The target is a helix-turn-helix protein from Betaproteobacteria.

Target sequence: MTPLRIARKQKNLTQKALAQVVGVSQAHISMVESGSERASAQLAEKLVEVIGRKLITEEQVLYPERYQND

Starting antibody Fv, with the heavy and light chains each numbered sequentially: VH: EVQLVESGGGLVQPGGSLRLSCAASGFTFSDYDMNWVRQAPGKGLEWVSYIQDSGLLIYYADSVKGRFTISRDNAKNSLYLQMNSLRAEDTAVYYCARFQPVSVGGTKYSVMAYWGQGTLVTVSS VL: DIVMTQSPLSLPVTPGEPASISCRSSQSLLESDGDNMLDWYLQKPGQSPQLLIYLASNRASGVPDRFSGSGSGTDFTLKISRVEAEDVGVYYCMQNYELYTFGQGTRLEIK

Backbone model:
């Protein structure tokens, strides 16, 4: 579980709904969540704004591999 | 103890306005997303509006868009619903409900686990 | 918009017997990572709603194990294995896939 996926699910957002709000494809959210692609700095900032800094940081979006043991 | 207490209900004429409040206590209000849910007399539940803990994301049911405004004041532990252009079909008991995170297989999901007692709004000539 | 349809709308039950309530959605509630975005609520007479089941099959804290939820996609079921007098009330399913929509409710009564 990446930090982004945990935070998204706590907000009751589907990948599709989150993608719509931040203006990317659902497939792109899926790949960022799985670690298959790295989010841009712009996307990470938008994701943190939408989900909330209490649940996720830009570092957690950009570098999920640093948090996988949790 | 988590408490949610709605107030501000009453009798109002069609086209009128009313402001509901929900006073929260027993928890850190600013950490939780909130909802308004209503129930017309003898009828089922209808979700009305949602506001994120930060206030950034706000959603409305189609039946109330453009007429109702949800807001919160985290410093006062209060949730509000400003209702304008009221119609007879808005007659209902209005509940505030708090989302509660629950753990599911190493992730989380939010559920409406805490509800107030409701406040009655009657829209009638 | 997702439409939630419950059946039956009224369910008289003899105490000690099982009860089953159906909930159908107009579109799949199965989220891309495998969760069914459906919750069940009970409203007892004169009370506010209370959560029973979340994500189709998980019992909320304090809910007796005689309550169980099942189903996936568009078809969901709430079962009470042995109805007790305290189970009287109106049962609502609610989708959480796209905003929030309640079913019309199923009134469970003791006959």
């Amino acid at each position: 579980m990446t930090p982004l996926r945990i935070a998204r699910k706590q907000k009751n957002l589907t990948q599709k709904a989150l993608a719509q709000v931040v203006g990317v494809s659902q497939a792109h959210i899926s790949m960022v969540e799985s670690g298959s692609e790295r989010a841009s700095a712009q996307l990470a900032e938008k994701l943190v704004e939408v989900i909330g800094r209490k649940l996720i940081t830009e570092e957690q979006v950009l570098y999920p591999e640093r948090y996988q043991n949790d | 103890e988590v408490q949610l207490v709605e107030s501000g209900g009453g009798l109002v004429q069609p086209g009128g306005s009313l402001r509901l409040s929900c006073a929260a206590s027993g928890f850190t209000f600013s950490d939780y997303d909130m909802n308004w849910v209503r129930q017309a007399p003898g009828k089922g539940l209808e979700w009305v509006s949602y506001i994120q803990d930060s206030g950034l994301l706000i959603y409305y049911a189609d039946s109330v868009k453009g007429r109702f405004t949800i807001s919160r004041d985290n410093a006062k532990n209060s949730l509000y619903l400003q209702m304008n252009s009221l119609r007879a079909e808005d007659t209902a008991v209005y509940y505030c409900a708090r989302f509660q995170p629950v753990s599911v297989g190493g992730t989380k999901y939010s559920v409406m686990a805490y509800w107030g007692q409701g406040t009655l709004v009657t829209v009638s000539s | 918009d997702i439409v939630m349809t419950q059946s039956p709308l009224s369910l008289p039950v003899t105490p000690g017997e099982p009860a089953s309530i159906s909930c159908r959605s107009s579109q799949s509630l199965l989220e891309s990572d495998g969760d069914n975005m459906l919750d069940w609520y009970l409203q007892k007479p004169g009370q506010s709603p209370q959560l029973l089941i979340y994500l189709a099959s998980n019992r909320a804290s304090g809910v007796p194990d005689r309550f169980s939820g099942s189903g996936s996609g568009t078809d969901f079921t709430l079962k009470i294995s042995r109805v007790e007098a305290e189970d009287v009330g109106v049962y609502y399913c609610m989708q959480n896939y796209e905003l929030y929509t309640f079913g019309q409710g199923t009134r469970l009564e003791i006959k």

All structures and outcomes here are computed predictions, with no lab measurement behind them.

## Step 1: heavy D53K and S110K

Heavy Asp53 in CDR-H2 forms a salt bridge with target Lys11, and heavy Ser110 in CDR-H3 hydrogen-bonds to target Gln10 and Asn12. With both lysines in place, predicted binding is far weaker than for the starting design, which remains the template for further changes.

The variant has no reliable bound structure. Added positive charge probably suits this lysine-rich surface poorly, but neither change can be blamed alone.

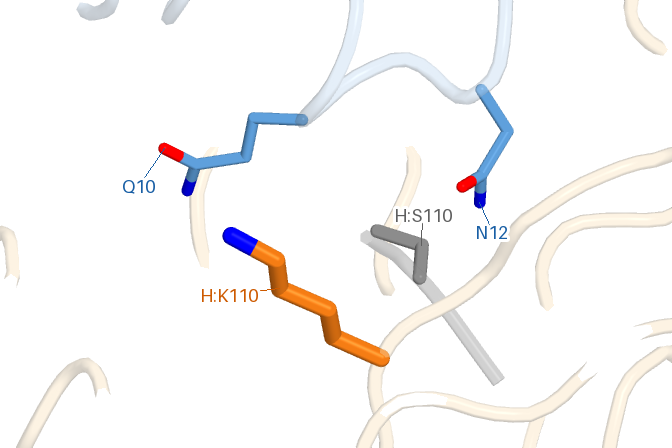
Heavy S110K beside target Gln10 and Asn12, with the old side chain gray, the new one orange and target residues blue. In every panel, a dashed line is a polar contact in that particular model; the text follows the consensus of the predictions, so the two can differ.

## Step 2: heavy K108R

Heavy Lys108 in CDR-H3 rests against target Gln10. Modeling suggests that with K108R the binder retains about the same affinity, and the template stays.

Arginine keeps that contact, adds a hydrogen bond to target Gln10 and reaches target Ile6. Extra contacts need not bring a net gain.

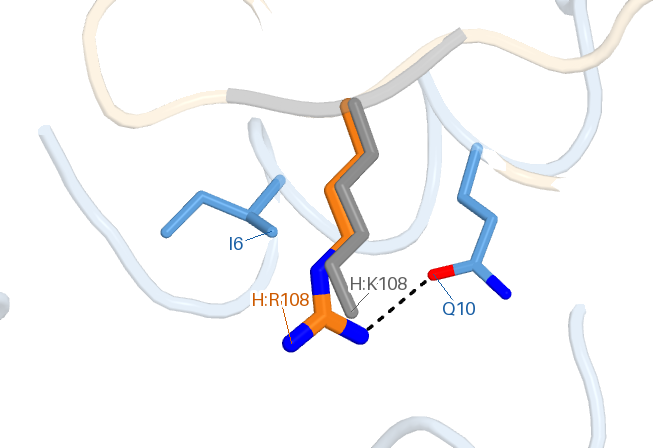
Heavy K108R with target Ile6 and Gln10.

## Step 3: light E31D

Light Glu31 in CDR-L1 pairs with target Arg8, touches Thr14 and hydrogen-bonds to the Gln15 backbone. E31D leaves the antibody a stronger predicted binder and joins the template.

The shorter acid trades those contacts for a salt bridge with target Lys9, which light Asp33 and Asp35 already engage. Gathering negative charge around that lysine may help, though heavy Leu57 also gains a contact with target Val21.

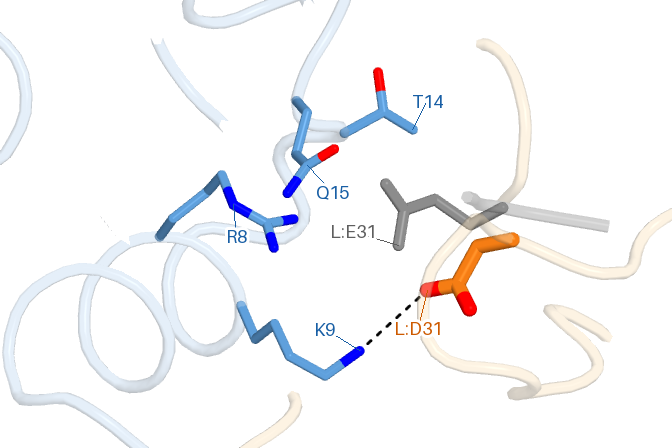
Light E31D among target Arg8, Lys9, Thr14 and Gln15.

## Step 4: heavy L56Y, L57V and Y109L

In CDR-H2, heavy Leu56 lies against target Glu49 and Val50, and heavy Leu57 against target Leu13 and Val21. Heavy Tyr109 in CDR-H3 meets target Asn12. The modeled interaction suffers badly with these changes, and they are dropped.

Heavy Tyr56 keeps only target Val50, while the smaller heavy Val57 and Leu109 merely graze the surface. Lost packing plausibly outweighs new contacts from heavy Gln52 and light Tyr100, though the three effects cannot be separated.

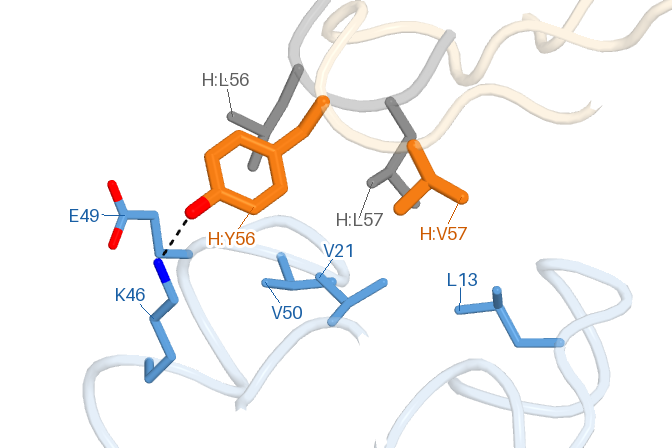
Heavy L56Y and L57V near target Leu13, Val21, Glu49 and Val50.

## Step 5: light S32I

Light Ser32 in CDR-L1 only brushes target Gln15 in the current template. What S32I produces is essentially unaltered predicted binding, so the template keeps serine.

Isoleucine sits more fully against target Gln15, but a hydrocarbon side chain probably earns little from such a polar partner.

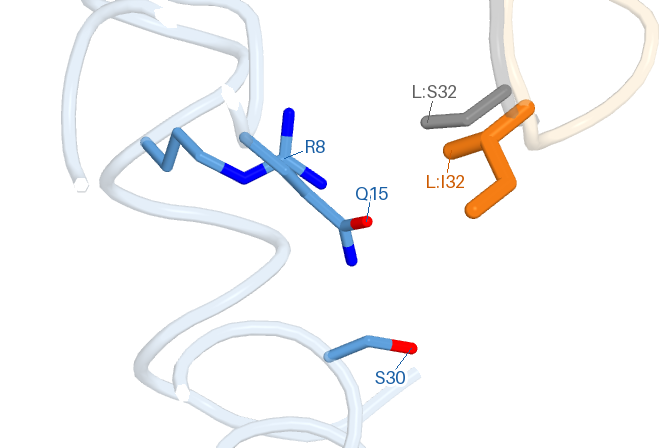
Light S32I with target Arg8, Gln15 and Ser30.

## Step 6: heavy T107V

Heavy Thr107 in CDR-H3 contacts target Met1 and Lys9. With T107V, the binder's predicted hold loosens sharply, and threonine stays.

Valine has nearly the same shape and touches the same residues. Nearby, heavy Tyr109 loses target Asn12, while heavy Lys108 gains a backbone hydrogen bond with target Gln10. The direct contacts don't explain the loss, but the threonine hydroxyl may help set the loop's shape.

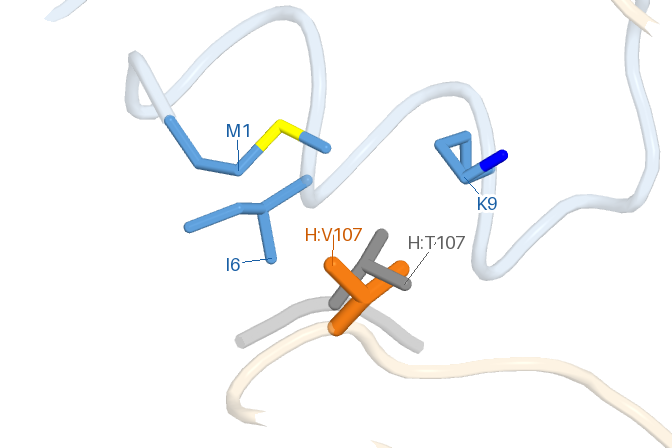
Heavy T107V next to target Met1, Ile6 and Lys9.

## Step 7: heavy D53E

This change lengthens heavy Asp53, a salt-bridge partner of target Lys11, by one methylene. With D53E in place, computed binding is weaker than for the template, so it is discarded.

Glutamate keeps the bridge, and heavy Gln52 gains a hydrogen bond to the backbone of target Ile51. Nothing in these contacts accounts for the decline.

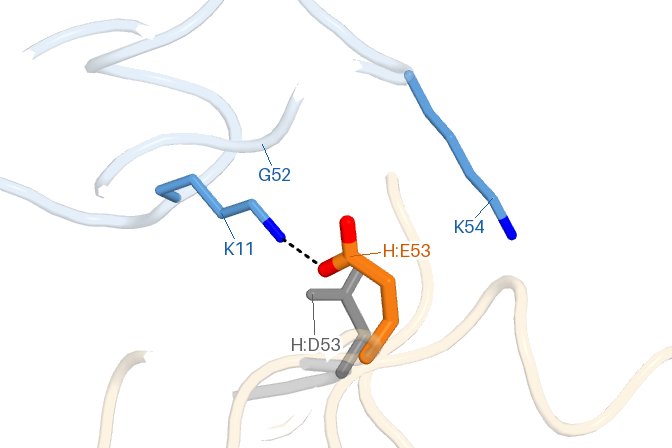
Heavy D53E with target Lys11, Gly52 and Lys54.

## Step 8: light D35P

Light Asp35 is one of the CDR-L1 acids paired with target Lys9. Modeling suggests that with D35P the binder loses much of its affinity, and the template stands.

The complex cannot be placed with confidence. Proline removes both the charge and the backbone NH while restricting the loop, and any of these could contribute.

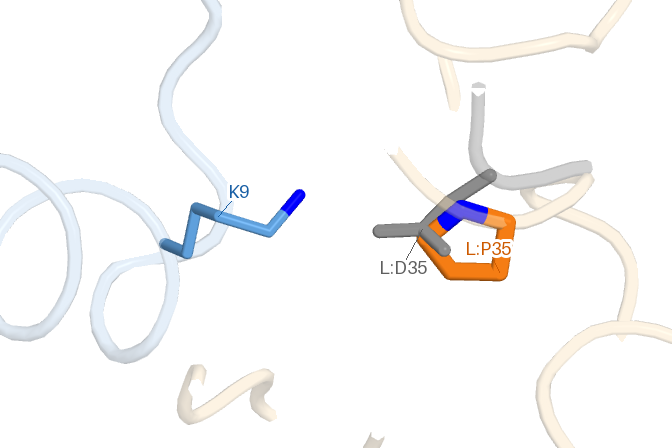
Light D35P laid onto the template's pose, near target Lys9.

## Step 9: heavy L56Y and S110T, light D33E

Heavy Leu56 touches target Glu49 and Val50, heavy Ser110 hydrogen-bonds to target Gln10 and Asn12, and light Asp33 bridges target Arg5, Arg8 and Lys9. The changes leave a weaker predicted binder and are not kept.

All those contacts survive, and heavy Tyr56 adds a hydrogen bond to target Lys46. However, light Glu33 sits close to the target's own Glu33, and heavy Leu57 loses target Val21. Charge repulsion and lost packing are both reasonable suspects.

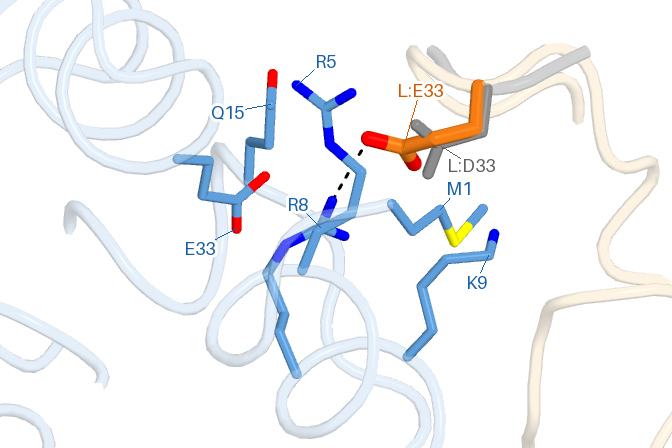
Light D33E among target Arg5, Arg8, Lys9 and Glu33.

## Step 10: heavy Q52S and L56I, light S32I

Heavy Gln52 in CDR-H2 hydrogen-bonds to the backbone of target Val50, heavy Leu56 meets target Glu49 and Val50, and light Ser32 skims target Gln15. The predicted interaction benefits, and all three changes enter the template.

Heavy Ser52 just reaches target Lys11, heavy Ile56 keeps target Glu49, and light Ile32 settles against target Gln15. Light Tyr100 gains a hydrogen bond to target Asn12, while light Asp33 loses its bridge to target Arg8. Since S32I alone is neutral, the gain probably involves the heavy changes, though these mixed contacts don't show how.

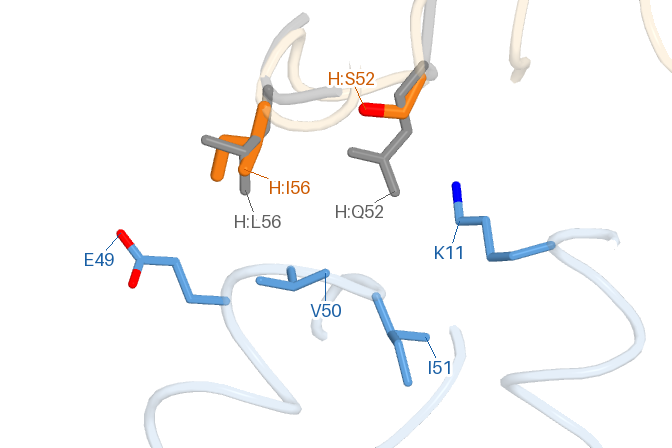
Heavy Q52S and L56I with target Lys11, Glu49, Val50 and Ile51.

## Step 11: heavy G106Y and T107E, light D33I

Heavy Gly106 in CDR-H3 grazes target Ile6, heavy Thr107 touches target Met1 and Lys9, and light Asp33 pairs with target Arg5 and Lys9. What these changes produce is far weaker predicted binding, so none is carried forward.

No trustworthy pose emerges. Isoleucine cannot form salt bridges, and replacing a flexible glycine and the sensitive threonine may also distort CDR-H3.

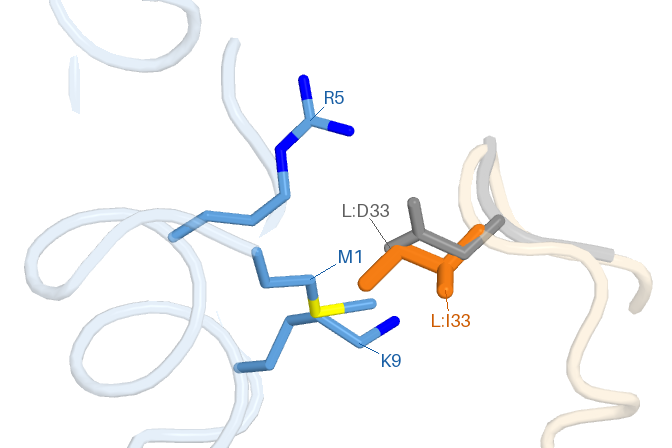
Light D33I laid onto the template's pose, with target Met1, Arg5 and Lys9.

## Step 12: heavy L57N and Y59F

In CDR-H2, heavy Leu57 now covers target Val21 and Val50, and heavy Tyr59 leans on target Leu13. With this pair, the modeled hold on the target loosens greatly, and the template is unchanged.

Heavy Asn57 hardly reaches the two valines, and heavy Phe59 shifts to target Val21. A polar amide on a hydrophobic patch is a likely problem, though this step doesn't isolate it.

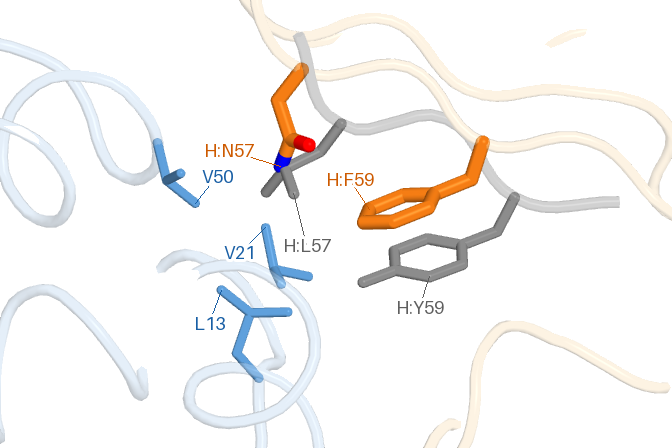
Heavy L57N and Y59F beside target Leu13, Val21 and Val50.

## Step 13: heavy K108R, light I32L

Heavy Lys108 lies against target Gln10, and light Ile32 against target Gln15. With both changes in place, predicted binding is about the same as for the template, which is retained.

Arginine again reaches target Ile6 and hydrogen-bonds to Gln10, while leucine makes only glancing contact with target Arg5 and Gln15. Both positions appear tolerant.

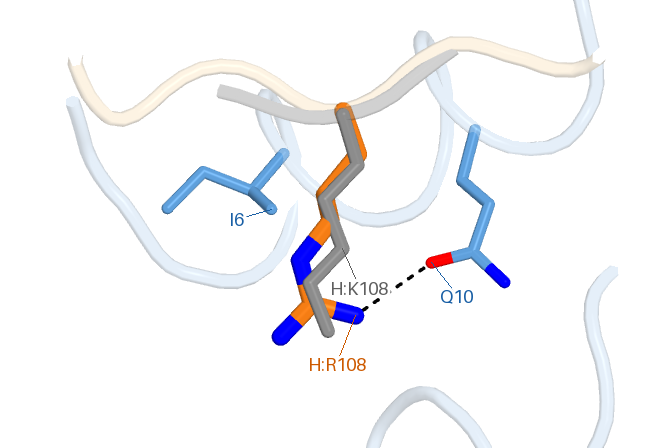
Heavy K108R alongside target Ile6 and Gln10.

## Step 14: heavy I56M

Heavy Ile56 rests on target Glu49. Modeling suggests that with I56M the binder keeps roughly its affinity, and isoleucine stays.

Methionine makes the same contact, so the exact shape of an aliphatic side chain seems to matter little here.

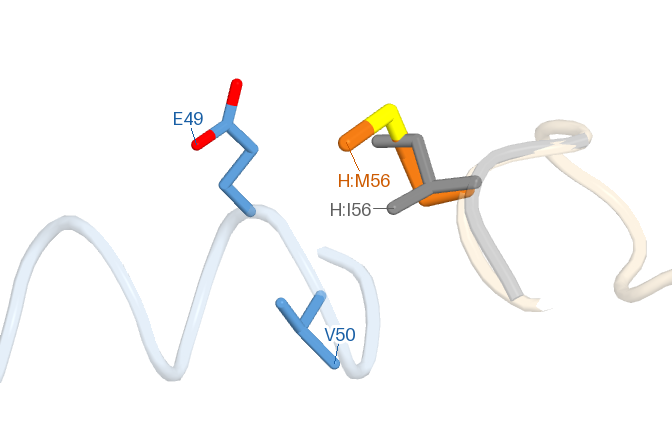
Heavy I56M with target Glu49 and Val50.

## Step 15: heavy G106N, light D31R

Heavy Gly106 lightly touches target Ile6, and light Asp31 pairs with target Lys9. These changes leave a binder predicted to be weaker, and both are dropped.

Heavy Asn106 still only brushes target Ile6. Light Arg31 loses the bridge and scarcely reaches target Thr14, light Ile32 loses target Gln15, and light Asp33 loses target Met1 and Arg5. Reversing a charge beside a basic helix probably unsettles CDR-L1, although G106N may contribute to the loss.

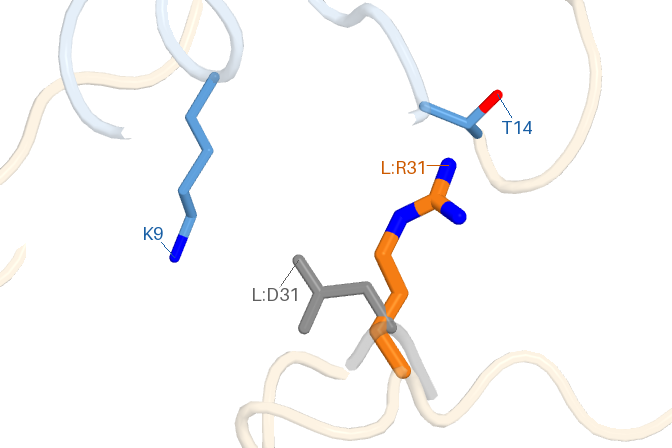
Light D31R near target Lys9 and Thr14.

## Step 16: heavy S30E, D31Y and D33W

In CDR-H1, heavy Ser30 hydrogen-bonds through its backbone to target Lys54, while heavy Asp31 and Asp33 form salt bridges with target Lys54 and Lys11, respectively. The computed interaction suffers severely in this variant, so the template stands.

There is no dependable pose to inspect. Replacing two paired acids with bulky aromatics probably costs both charge complementarity and fit.

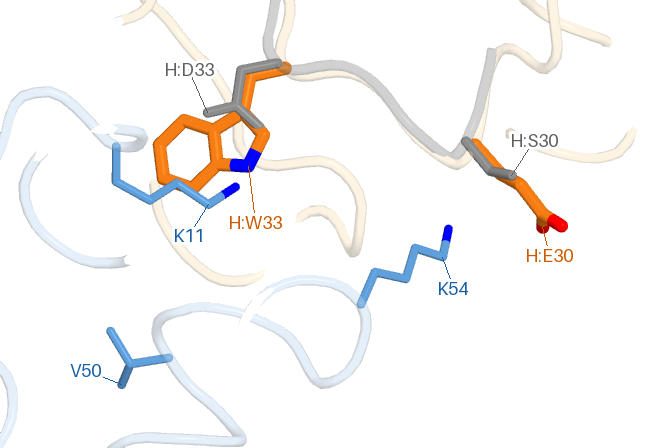
Heavy S30E and D33W laid onto the template's pose, with target Lys11, Val50 and Lys54.

## Step 17: heavy D53Y and Y59F

Heavy Asp53 pairs with target Lys11, and heavy Tyr59 contacts target Leu13. What the two changes produce is tighter predicted binding, and both are kept.

Heavy Tyr53 gives up the bridge to lie against target Gly52 and Lys54 and hydrogen-bond to the backbone of target Arg53 and Lys54. Heavy Asp33 still pairs with target Lys11, which may make that trade affordable. Heavy Phe59 spans target Leu13 and Val21, and light Tyr97 regains target Thr14. Neither change is tested alone, but Y59F appearing here points to L57N as the likelier trouble in step 12.

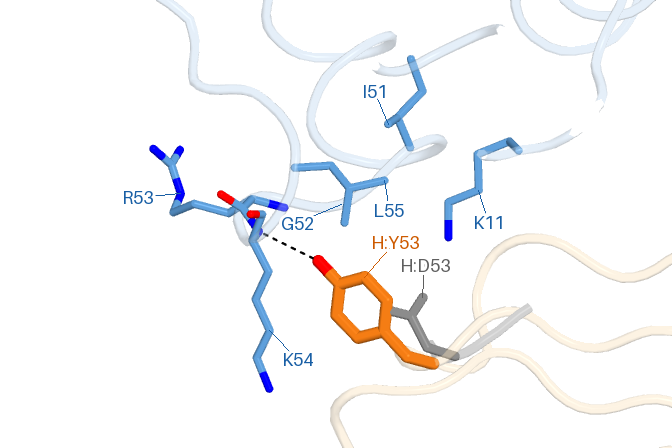
Heavy D53Y with target Lys11, Gly52, Arg53 and Lys54.

## What the predictions favor

The best design comes from step 17 and is predicted to bind far better than the start, with a confidently modeled interface. It carries heavy Q52S, D53Y, L56I and Y59F, plus light E31D and S32I.

Final sequence: VH: EVQLVESGGGLVQPGGSLRLSCAASGFTFSDYDMNWVRQAPGKGLEWVSYISYSGILIFYADSVKGRFTISRDNAKNSLYLQMNSLRAEDTAVYYCARFQPVSVGGTKYSVMAYWGQGTLVTVSS VL: DIVMTQSPLSLPVTPGEPASISCRSSQSLLDIDGDNMLDWYLQKPGQSPQLLIYLASNRASGVPDRFSGSGSGTDFTLKISRVEAEDVGVYYCMQNYELYTFGQGTRLEIK

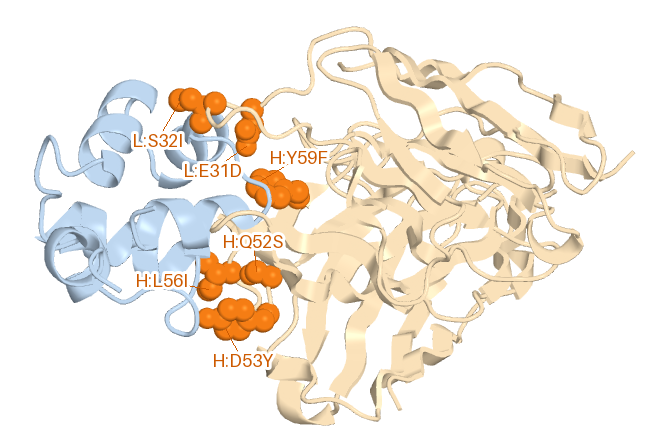
The whole final complex, with the target pale blue, the binder pale orange and side chains that differ from the start as orange spheres.

The predictions favor acids facing the target's basic residues: light Asp31, Asp33 and Asp35 around target Lys9 and Arg5, and heavy Asp31 and Asp33 on target Lys54 and Lys11. They also favor hydrophobic cover from heavy Leu57 and Phe59 over target Leu13, Val21 and Val50. Alongside that phenylalanine, tyrosine at heavy 53 does well by reaching the backbone of the target's loop.

In CDR-H3, the preferred design keeps heavy Thr107, with heavy Tyr109 and Ser110 holding the stretch around target Gln10 and Asn12. There is more freedom at heavy 108 (lysine or arginine), heavy 56 (isoleucine or methionine) and light 32 (serine, isoleucine or leucine).

The predictions argue against valine at heavy 107, glutamate at heavy 53 and proline at light 35, each tested alone. From combined changes, and so less certainly, they also discourage adding positive charge opposite the target's lysines, replacing the CDR-H1 acids with aromatics, lengthening or removing the acid at light 33, and putting a smaller or polar side chain at heavy 57.